The starting design is a 63-residue minibinder for which modelling finds no reliable placement on its target, a family IA HAD hydrolase from Bacteroidales.

Target sequence, possibly one domain of the protein: MNEEIKLIITDFDGTLVDTFEANLCAYQEAFASCGLQLHVDFYRQCFGLRFEVFMEKAGITDSSVCHRIKEKKVQVYPHYFDRLKPNLALIHFLKSCKQSGIQIAIASTAHNINLLNVLRYLGIADFFDFILSGVDVARGKPAPDIYIKALEVAHVDASQVLVFEDSEVGFRAVEKAGLKYIKINPEFYGN

Starting design: MSKKINFEKIDEDLEKEFLKKYRKYLKKKGGGPGGDDLTEIFEIIKKQFNILKKYIKEALKKD

Predicted starting complex, target first:
């Protein structure tokens, strides 16, 4: 292998940071504030989906209720940041690659404000050359849009990119963009 | 040249730099390591990094 890697892209939720428990608790509080109940098994099926798709699967079609849940979740999410489980091995790897001149980026469907708040809490907000979130693209994963956008921002060829992903929708997005990727397994975090 | 992944350098830096950052992270969560716990935590993180390194090397060998 003599290909030169110029850009490494990581997914956020479940790849760089295991955010499942923090998200679950925040959404359970947000649902309760609207008189609704969110069960863990159902949320597990929805984890990683765009908010609008999550609301559709939950059968929540009233736009005012969806808005209240979204706003409340943003408000209370930081209360659960002690439940975040960062992938310290991956973070170490990315830091070392950045020090060697490789561009490092996040490509996540997460809500932009929530993503930035987690990075700030973990002390890695300035670590990345750029961050792409759900607001940066018209279509979320499994569409390749966020990864195609990353190629444009970094001015690199697909052959010069390595991606870290943990989800089936993410694998499909990376494959459609023609990029190499590594599947991150939650056991990897050593929890 | 500077953009090549240098696994030997990454391994050398693990104890020095990564562990310092990890201690700072644990203090922010309110559970900083006691002196003796740090060795066990480092060995766990080293094992996790060795697994990650294997996956990266396999991906870079694509046919």
């Amino acid at each position: 292998m003599n290909e030169e890697i110029k850009l490494i892209i990581t997914d956020f939720d479940g790849t760089l940071v295991d955010t499942f428990e923090a998200n679950l608790c925040a959404y359970q509080e947000a649902f309760a504030s609207c008189g609704l109940q969110l069960h863990v098994d159902f949320y597990r099926q929805c984890f990683g989906l765009r908010f609008e798709v999550f609301m559709e699967k939950a059968g929540i079609t009233d736009s005012s209720v969806c808005h209240r849940i979204k706003e409340k979740k943003v408000q209370v999410y930081p209360h659960y940041f002690d439940r975040l489980k960062p992938n310290l091995a991956l973070i170490h790897f990315l830091k070392s690659c950045k020090q060697s001149g490789i561009q490092i980026a996040i490509a996540s469907t997460a809500h932009n404000i929530n993503l930035l708040n987690v990075l700030r809490y973990l002390g890695i907000a300035d670590f990345f050359d750029f961050i792409l979130s759900g607001v940066d693209v018209a279509r979320g994963k499994p569409a390749p849009d966020i990864y195609i956008k990353a190629l444009e921002v970094a001015h690199v060829d697909a052959s010069q990119v390595l991606v870290f992903e943990d989800s089936e929708v993410g694998f499909r997005a990376v494959e459609k963009a023609g990029l190499k990727y590594i599947k991150i397994n939650p056991e990897f975090y050593g929890n | 040249m500077s953009k090549k992944i240098n696994f030997e350098k990454i391994d050398e830096d693990l104890e020095k730099e990564f562990l310092k950052k990890y201690r700072k992270y644990l203090k922010k969560k309110g559970g900083g390591p006691g002196g003796d716990d740090l060795t066990e935590i480092f060995e766990i993180i080293k094992k996790q990094f060795n697994i990650l390194k294997k996956y990266i090397k396999e991906a870079l060998k694509k046919d």

All structures here are predicted, and each mutation's effect comes from comparing modelled interfaces, not from measurement. Mutations are always in the binder, and target residues are marked as such.

Round 1 changes F to Y at position 49, in helix 2, which has no dependable contacts yet. The variant ranks better and becomes the working design. The binder now takes a defined position, with Y49 against target H92. The added hydroxyl may suit a partly exposed site, although no hydrogen bond appears to explain the gain.

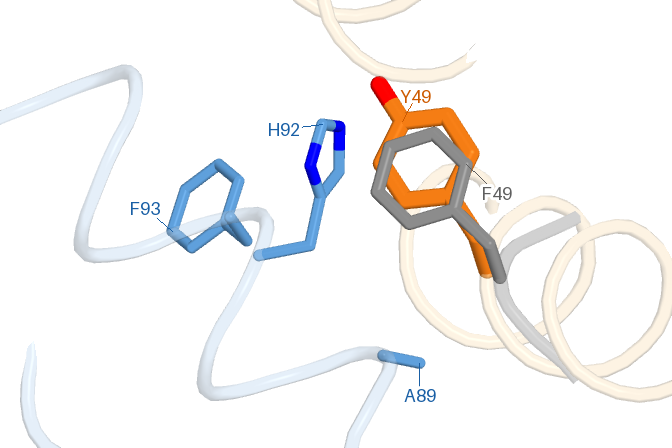
F to Y at position 49 near target A89, H92 and F93, with the old side chain gray, the new one orange and target residues blue. Dashes in these pictures mark polar contacts in a single prediction; the text goes by what most predictions agree on, which may be fewer bonds.

Round 2 changes I to M at position 5, Y to R at 49 and A to S at 59. The old residues touch target F93 and C97, H92, and I182, respectively. Computed binding goes down sharply, and the mutations are dropped. The placement becomes unreliable, plausibly because nonpolar contacts are disturbed in several places.

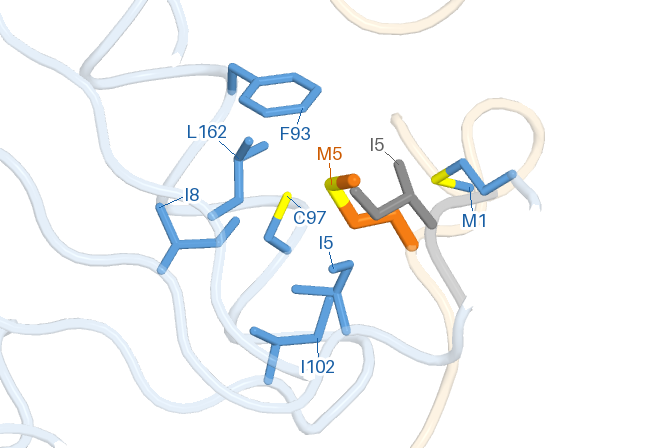
I to M at position 5 near target F93, C97 and I102.

Round 3 changes D to I at position 13, F to L at 18 and I to K at 44. Only D13 has a steady contact, a hydrogen bond to target S96. The predicted effect is positive, and all three are kept. I13 lies across target S96, Q99 and S100, L18 meets target H92, and K44 hydrogen-bonds to the backbone of target G190. Binder F7 replaces binder I5 against target F93. Broader coverage probably helps, but no single mutation can be credited.

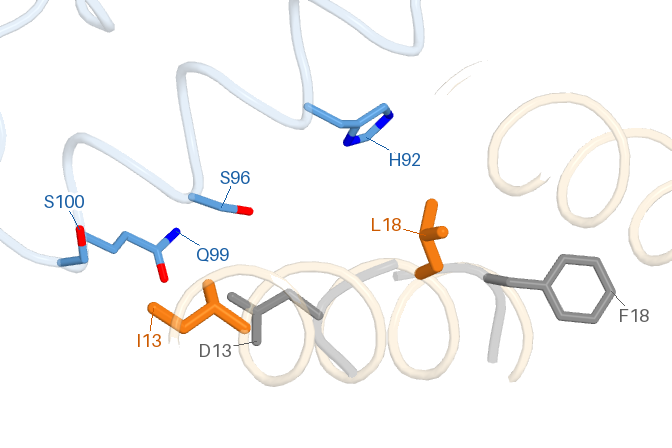
D to I at position 13 and F to L at 18, with target H92, S96, Q99 and S100.

Round 4 changes L to F at position 14 and I to V at 45. Both old residues touch target H92, and I45 also meets target L88. This pair ranks better and is carried forward. F14 retains H92 and adds a backbone hydrogen bond to target S96, while V45 rests on target L88 and A89. A larger residue on one helix and a smaller one on the other may seat the binder more snugly.

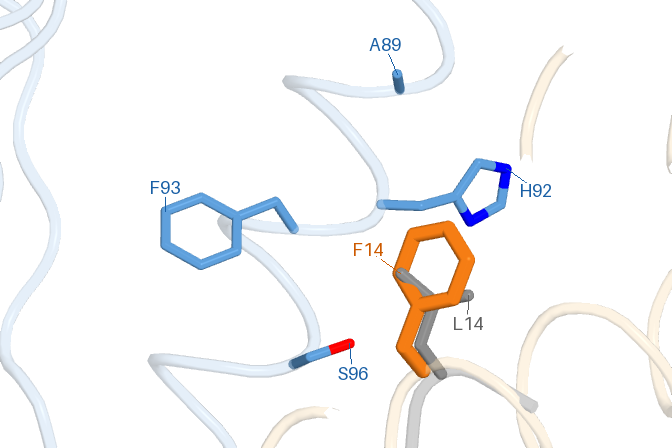
L to F at position 14 near target H92, F93 and S96.

Round 5 changes F to T at position 7 and Q to M at 48, where the old residues contact target F93 and F188, respectively. The variant ranks far worse and is discarded. It has no trustworthy placement. Small, polar threonine may cover F93 poorly, but the methionine could also be responsible.

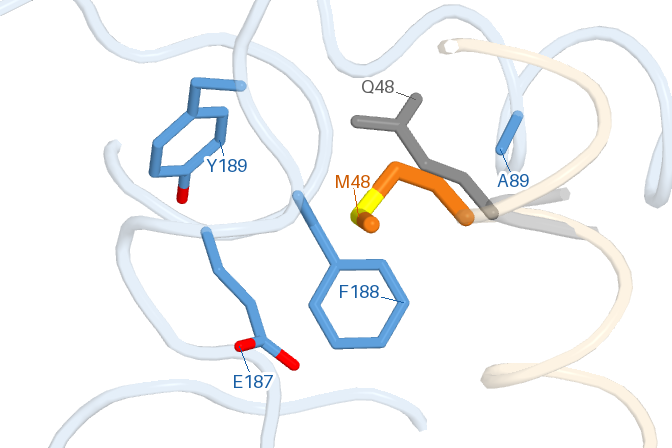
Q to M at position 48 near target A89, E187 and F188.

Round 6 changes K to H at position 9, E to S at 17 and A to S at 59. K9 touches target S100, E17 grazes target Q99, and A59 skims target K180, Y181 and I182. Computed binding goes down, so the working design stands. H9 and S59 keep similar contacts and S17 hydrogen-bonds to target H92, but I13 loses target S100. The new bond may not offset the lost packing.

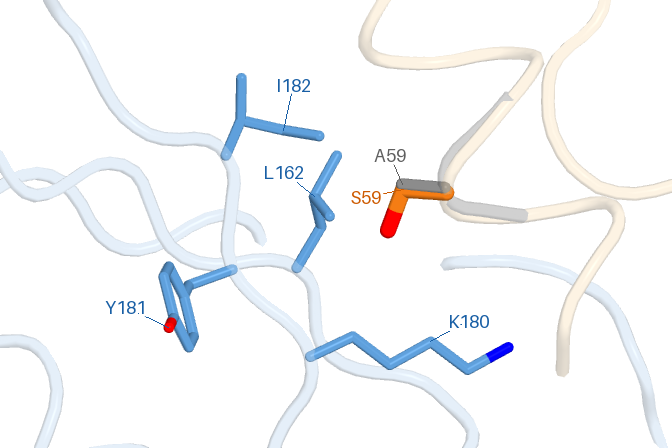
A to S at position 59 near target K180, Y181 and I182.

Round 7 changes F to E at position 14, K to N at 44 and Q to M at 48. F14 engages target H92 and S96, K44 brushes target G190 and N191, and Q48 meets target F188. The predicted effect is strongly negative, and none is kept. M48 still touches F188, but E14 and N44 have no stable partners and the binder shifts. Replacing an interface ring with a charge is a likely contributor.

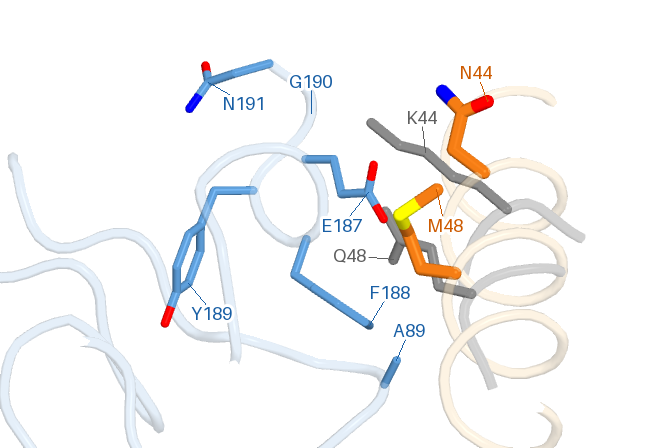
Q to M at position 48 and K to N at 44, with target F188, G190 and N191.

Round 8 changes K to R at position 9 and Y to F at 49. K9 sits against target S100, and Y49 by now against target F93. Computed binding goes down steeply, and the pair is set aside. The model again cannot settle on a placement. This agrees with the preference for tyrosine in round 1, although R9 may contribute.

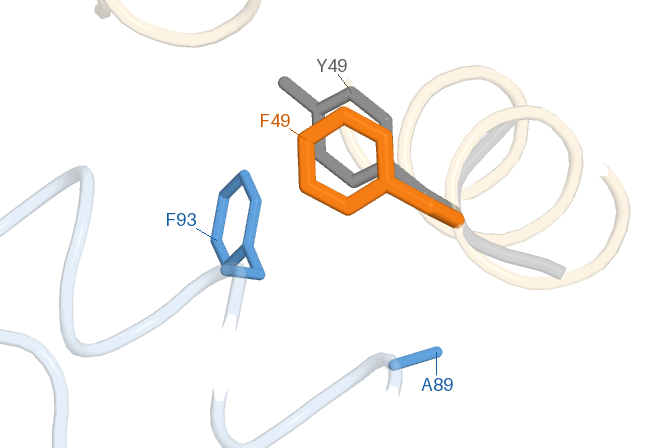
Y to F at position 49 near target A89 and F93.

Round 9 changes S to K at position 2, I to K at 41 and Y to R at 55. S2 grazes target E3, I41 has no steady partner, and Y55 covers target I182 and F188. The ranking is essentially unchanged, and the working design stays. The lysines make little or no contact. R55 keeps the tyrosine's partners and hydrogen-bonds to the backbone of target K183, so its long side chain may substitute for the ring.

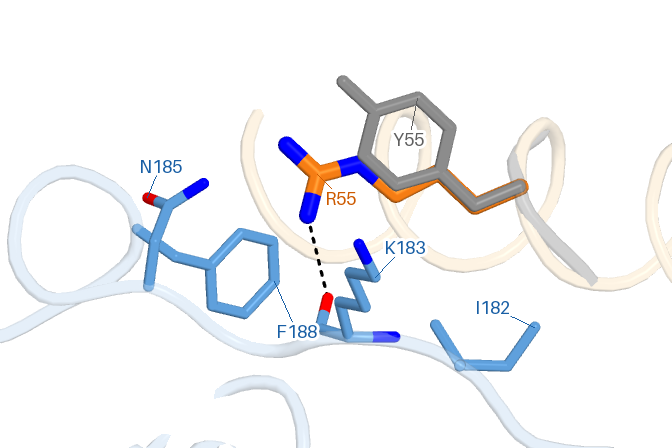
Y to R at position 55 near target I182, K183 and F188.

Round 10 changes K to P at position 4, E to L at 17 and A to L at 59. K4 forms a backbone-to-backbone hydrogen bond with target I5, while E17 lightly touches target Q99 and A59 skims target K180, Y181 and I182. Computed binding goes up, and all three join the working design. P4 preserves the bond, L17 lies against target K95, and L59 fits firmly against the residues alanine only skimmed. Binder L60 gains a backbone hydrogen bond to target N2. The leucines probably fill loose space at the interface margins.

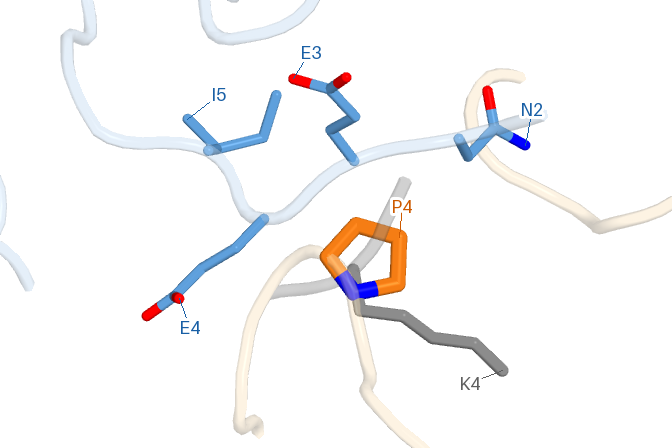
K to P at position 4 near target N2, E3, E4 and I5.

Round 11 changes I to N at position 13, which spans target S96, Q99 and S100. The variant ranks worse, and isoleucine stays. N13 hydrogen-bonds to target S100 and the backbone of target S96, but it gives up Q99, and binder K9 loses S100. Even on this polar patch, nonpolar coverage seems worth more than hydrogen bonds that compete with water.

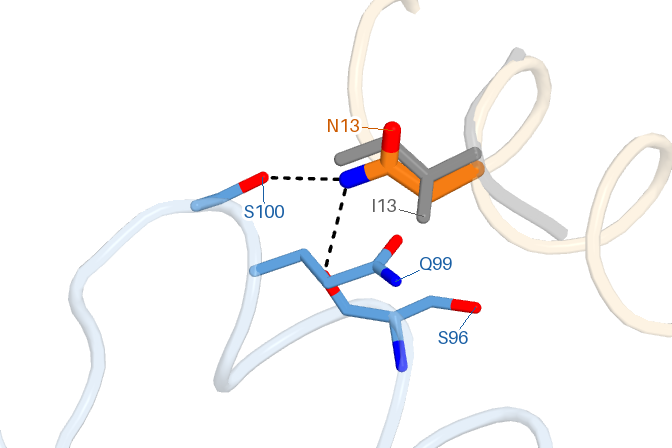
I to N at position 13 near target S96, Q99 and S100.

Round 12 changes L to F at position 52, which nestles among target L90, F93, F164 and F188. The predicted effect is negative, so leucine remains. F52 reaches target A89 and I184 but leaves F93 and F164, and binder I56 also loses F164. The ring appears too bulky for this hydrophobic pocket.

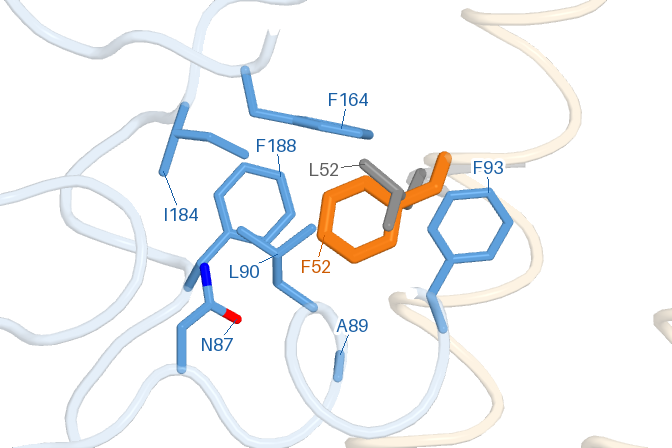
L to F at position 52 near target L90, F93, F164 and F188.

Round 13 changes I to E at position 5 and V to P at 45. Binder I5 touches target I5, and V45 touches target L88 and A89. The pair ranks far worse and is dropped. No dependable placement survives. Proline could distort helix 2, and glutamate puts a charge at a nonpolar contact, so either may be the cause.

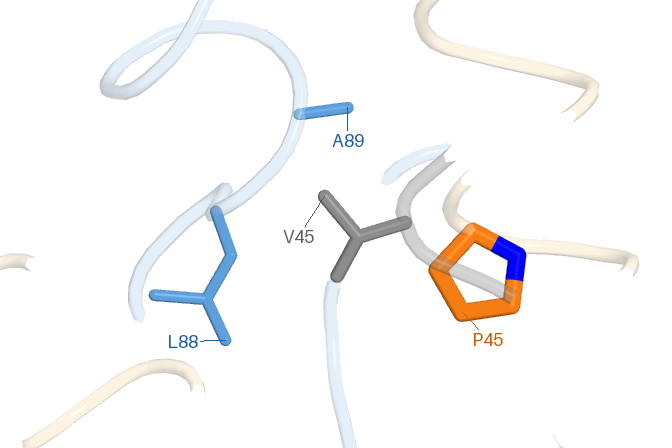
V to P at position 45 near target L88 and A89.

Round 14 changes P to S at position 4, I to M at 51 and L to Y at 59. The old residues contact target I5, F188, and K180 through I182, respectively. Computed binding goes down, and the working design is retained. S4 and Y59 add hydrogen bonds to the backbones of target E3 and Y181, and M51 reaches target E187. However, binder F14, I56 and L60 lose target F93, L162 and I5, respectively. Y59 now touches L162, suggesting that it crowds its neighbors.

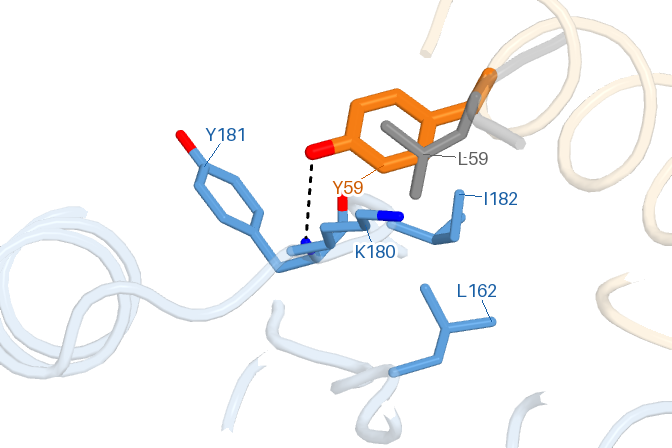
L to Y at position 59 near target L162, K180, Y181 and I182.

Round 15 changes I to V at position 10, Y to D at 25 and K to M at 62. I10 contacts target F93, S96 and C97, Y25 has no steady partner, and K62 grazes target N2. The predicted effect is positive, and all three are kept. V10 retains F93 and C97, while D25 and M62 make no lasting target contact. The contacts do not explain the gain.

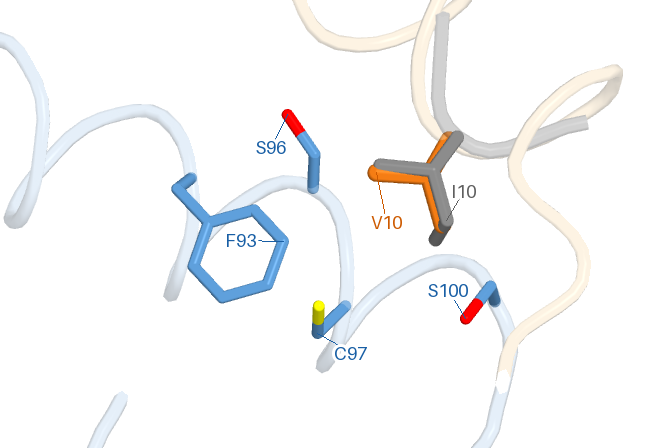
I to V at position 10 near target F93, S96 and C97.

The round 15 design is the best overall. It combines the mutations of rounds 1, 3, 4, 10 and 15, ranks far better than the start and has a confidently predicted interface.

Final design: MSKPINFEKVDEIFEKLLLKKYRKDLKKKGGGPGGDDLTEIFEKVKKQYNILKKYIKELLKMD

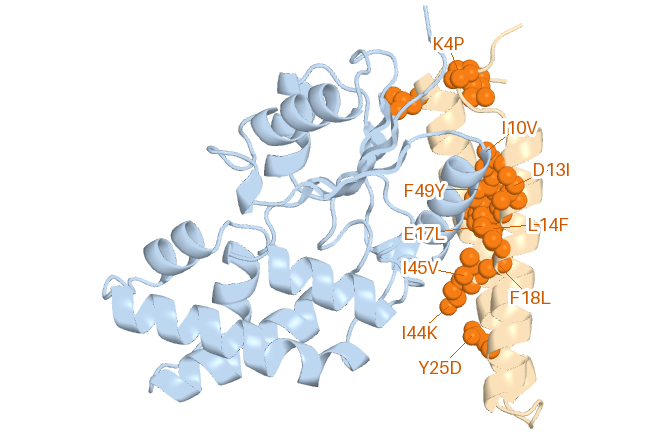
The final complex, with the target pale blue, the binder pale orange and side chains that differ from the start as orange spheres.

Against this target, the predictions favor two helices with well-fitted, largely nonpolar side chains. On binder helix 1, F7, V10, F14 and L18 cover target H92, F93 and C97, with I13 and L17 alongside on target K95, S96, Q99 and S100. On helix 2, L52 and I56 fill the hydrophobic site around target F93 and F164, V45 rests on target L88 and A89, and L59 meets target K180 through I182. Binder Q48, I51 and Y55 surround target F188, and arginine appears tolerable at 55. Backbone hydrogen bonds from binder positions 4 and 60 hold the target's N-terminal loop.

The clearest predicted preferences, each tested alone, are tyrosine over phenylalanine at binder position 49, isoleucine over asparagine at 13, and leucine over phenylalanine at 52. Combined mutations argue more tentatively against charges at 5, 14 and 49, a small polar residue at 7, methionine at 48, proline at 45, and serine or tyrosine at 59. Overall, the predictions favor preserving close packing over trading it for extra hydrogen bonds or bulk.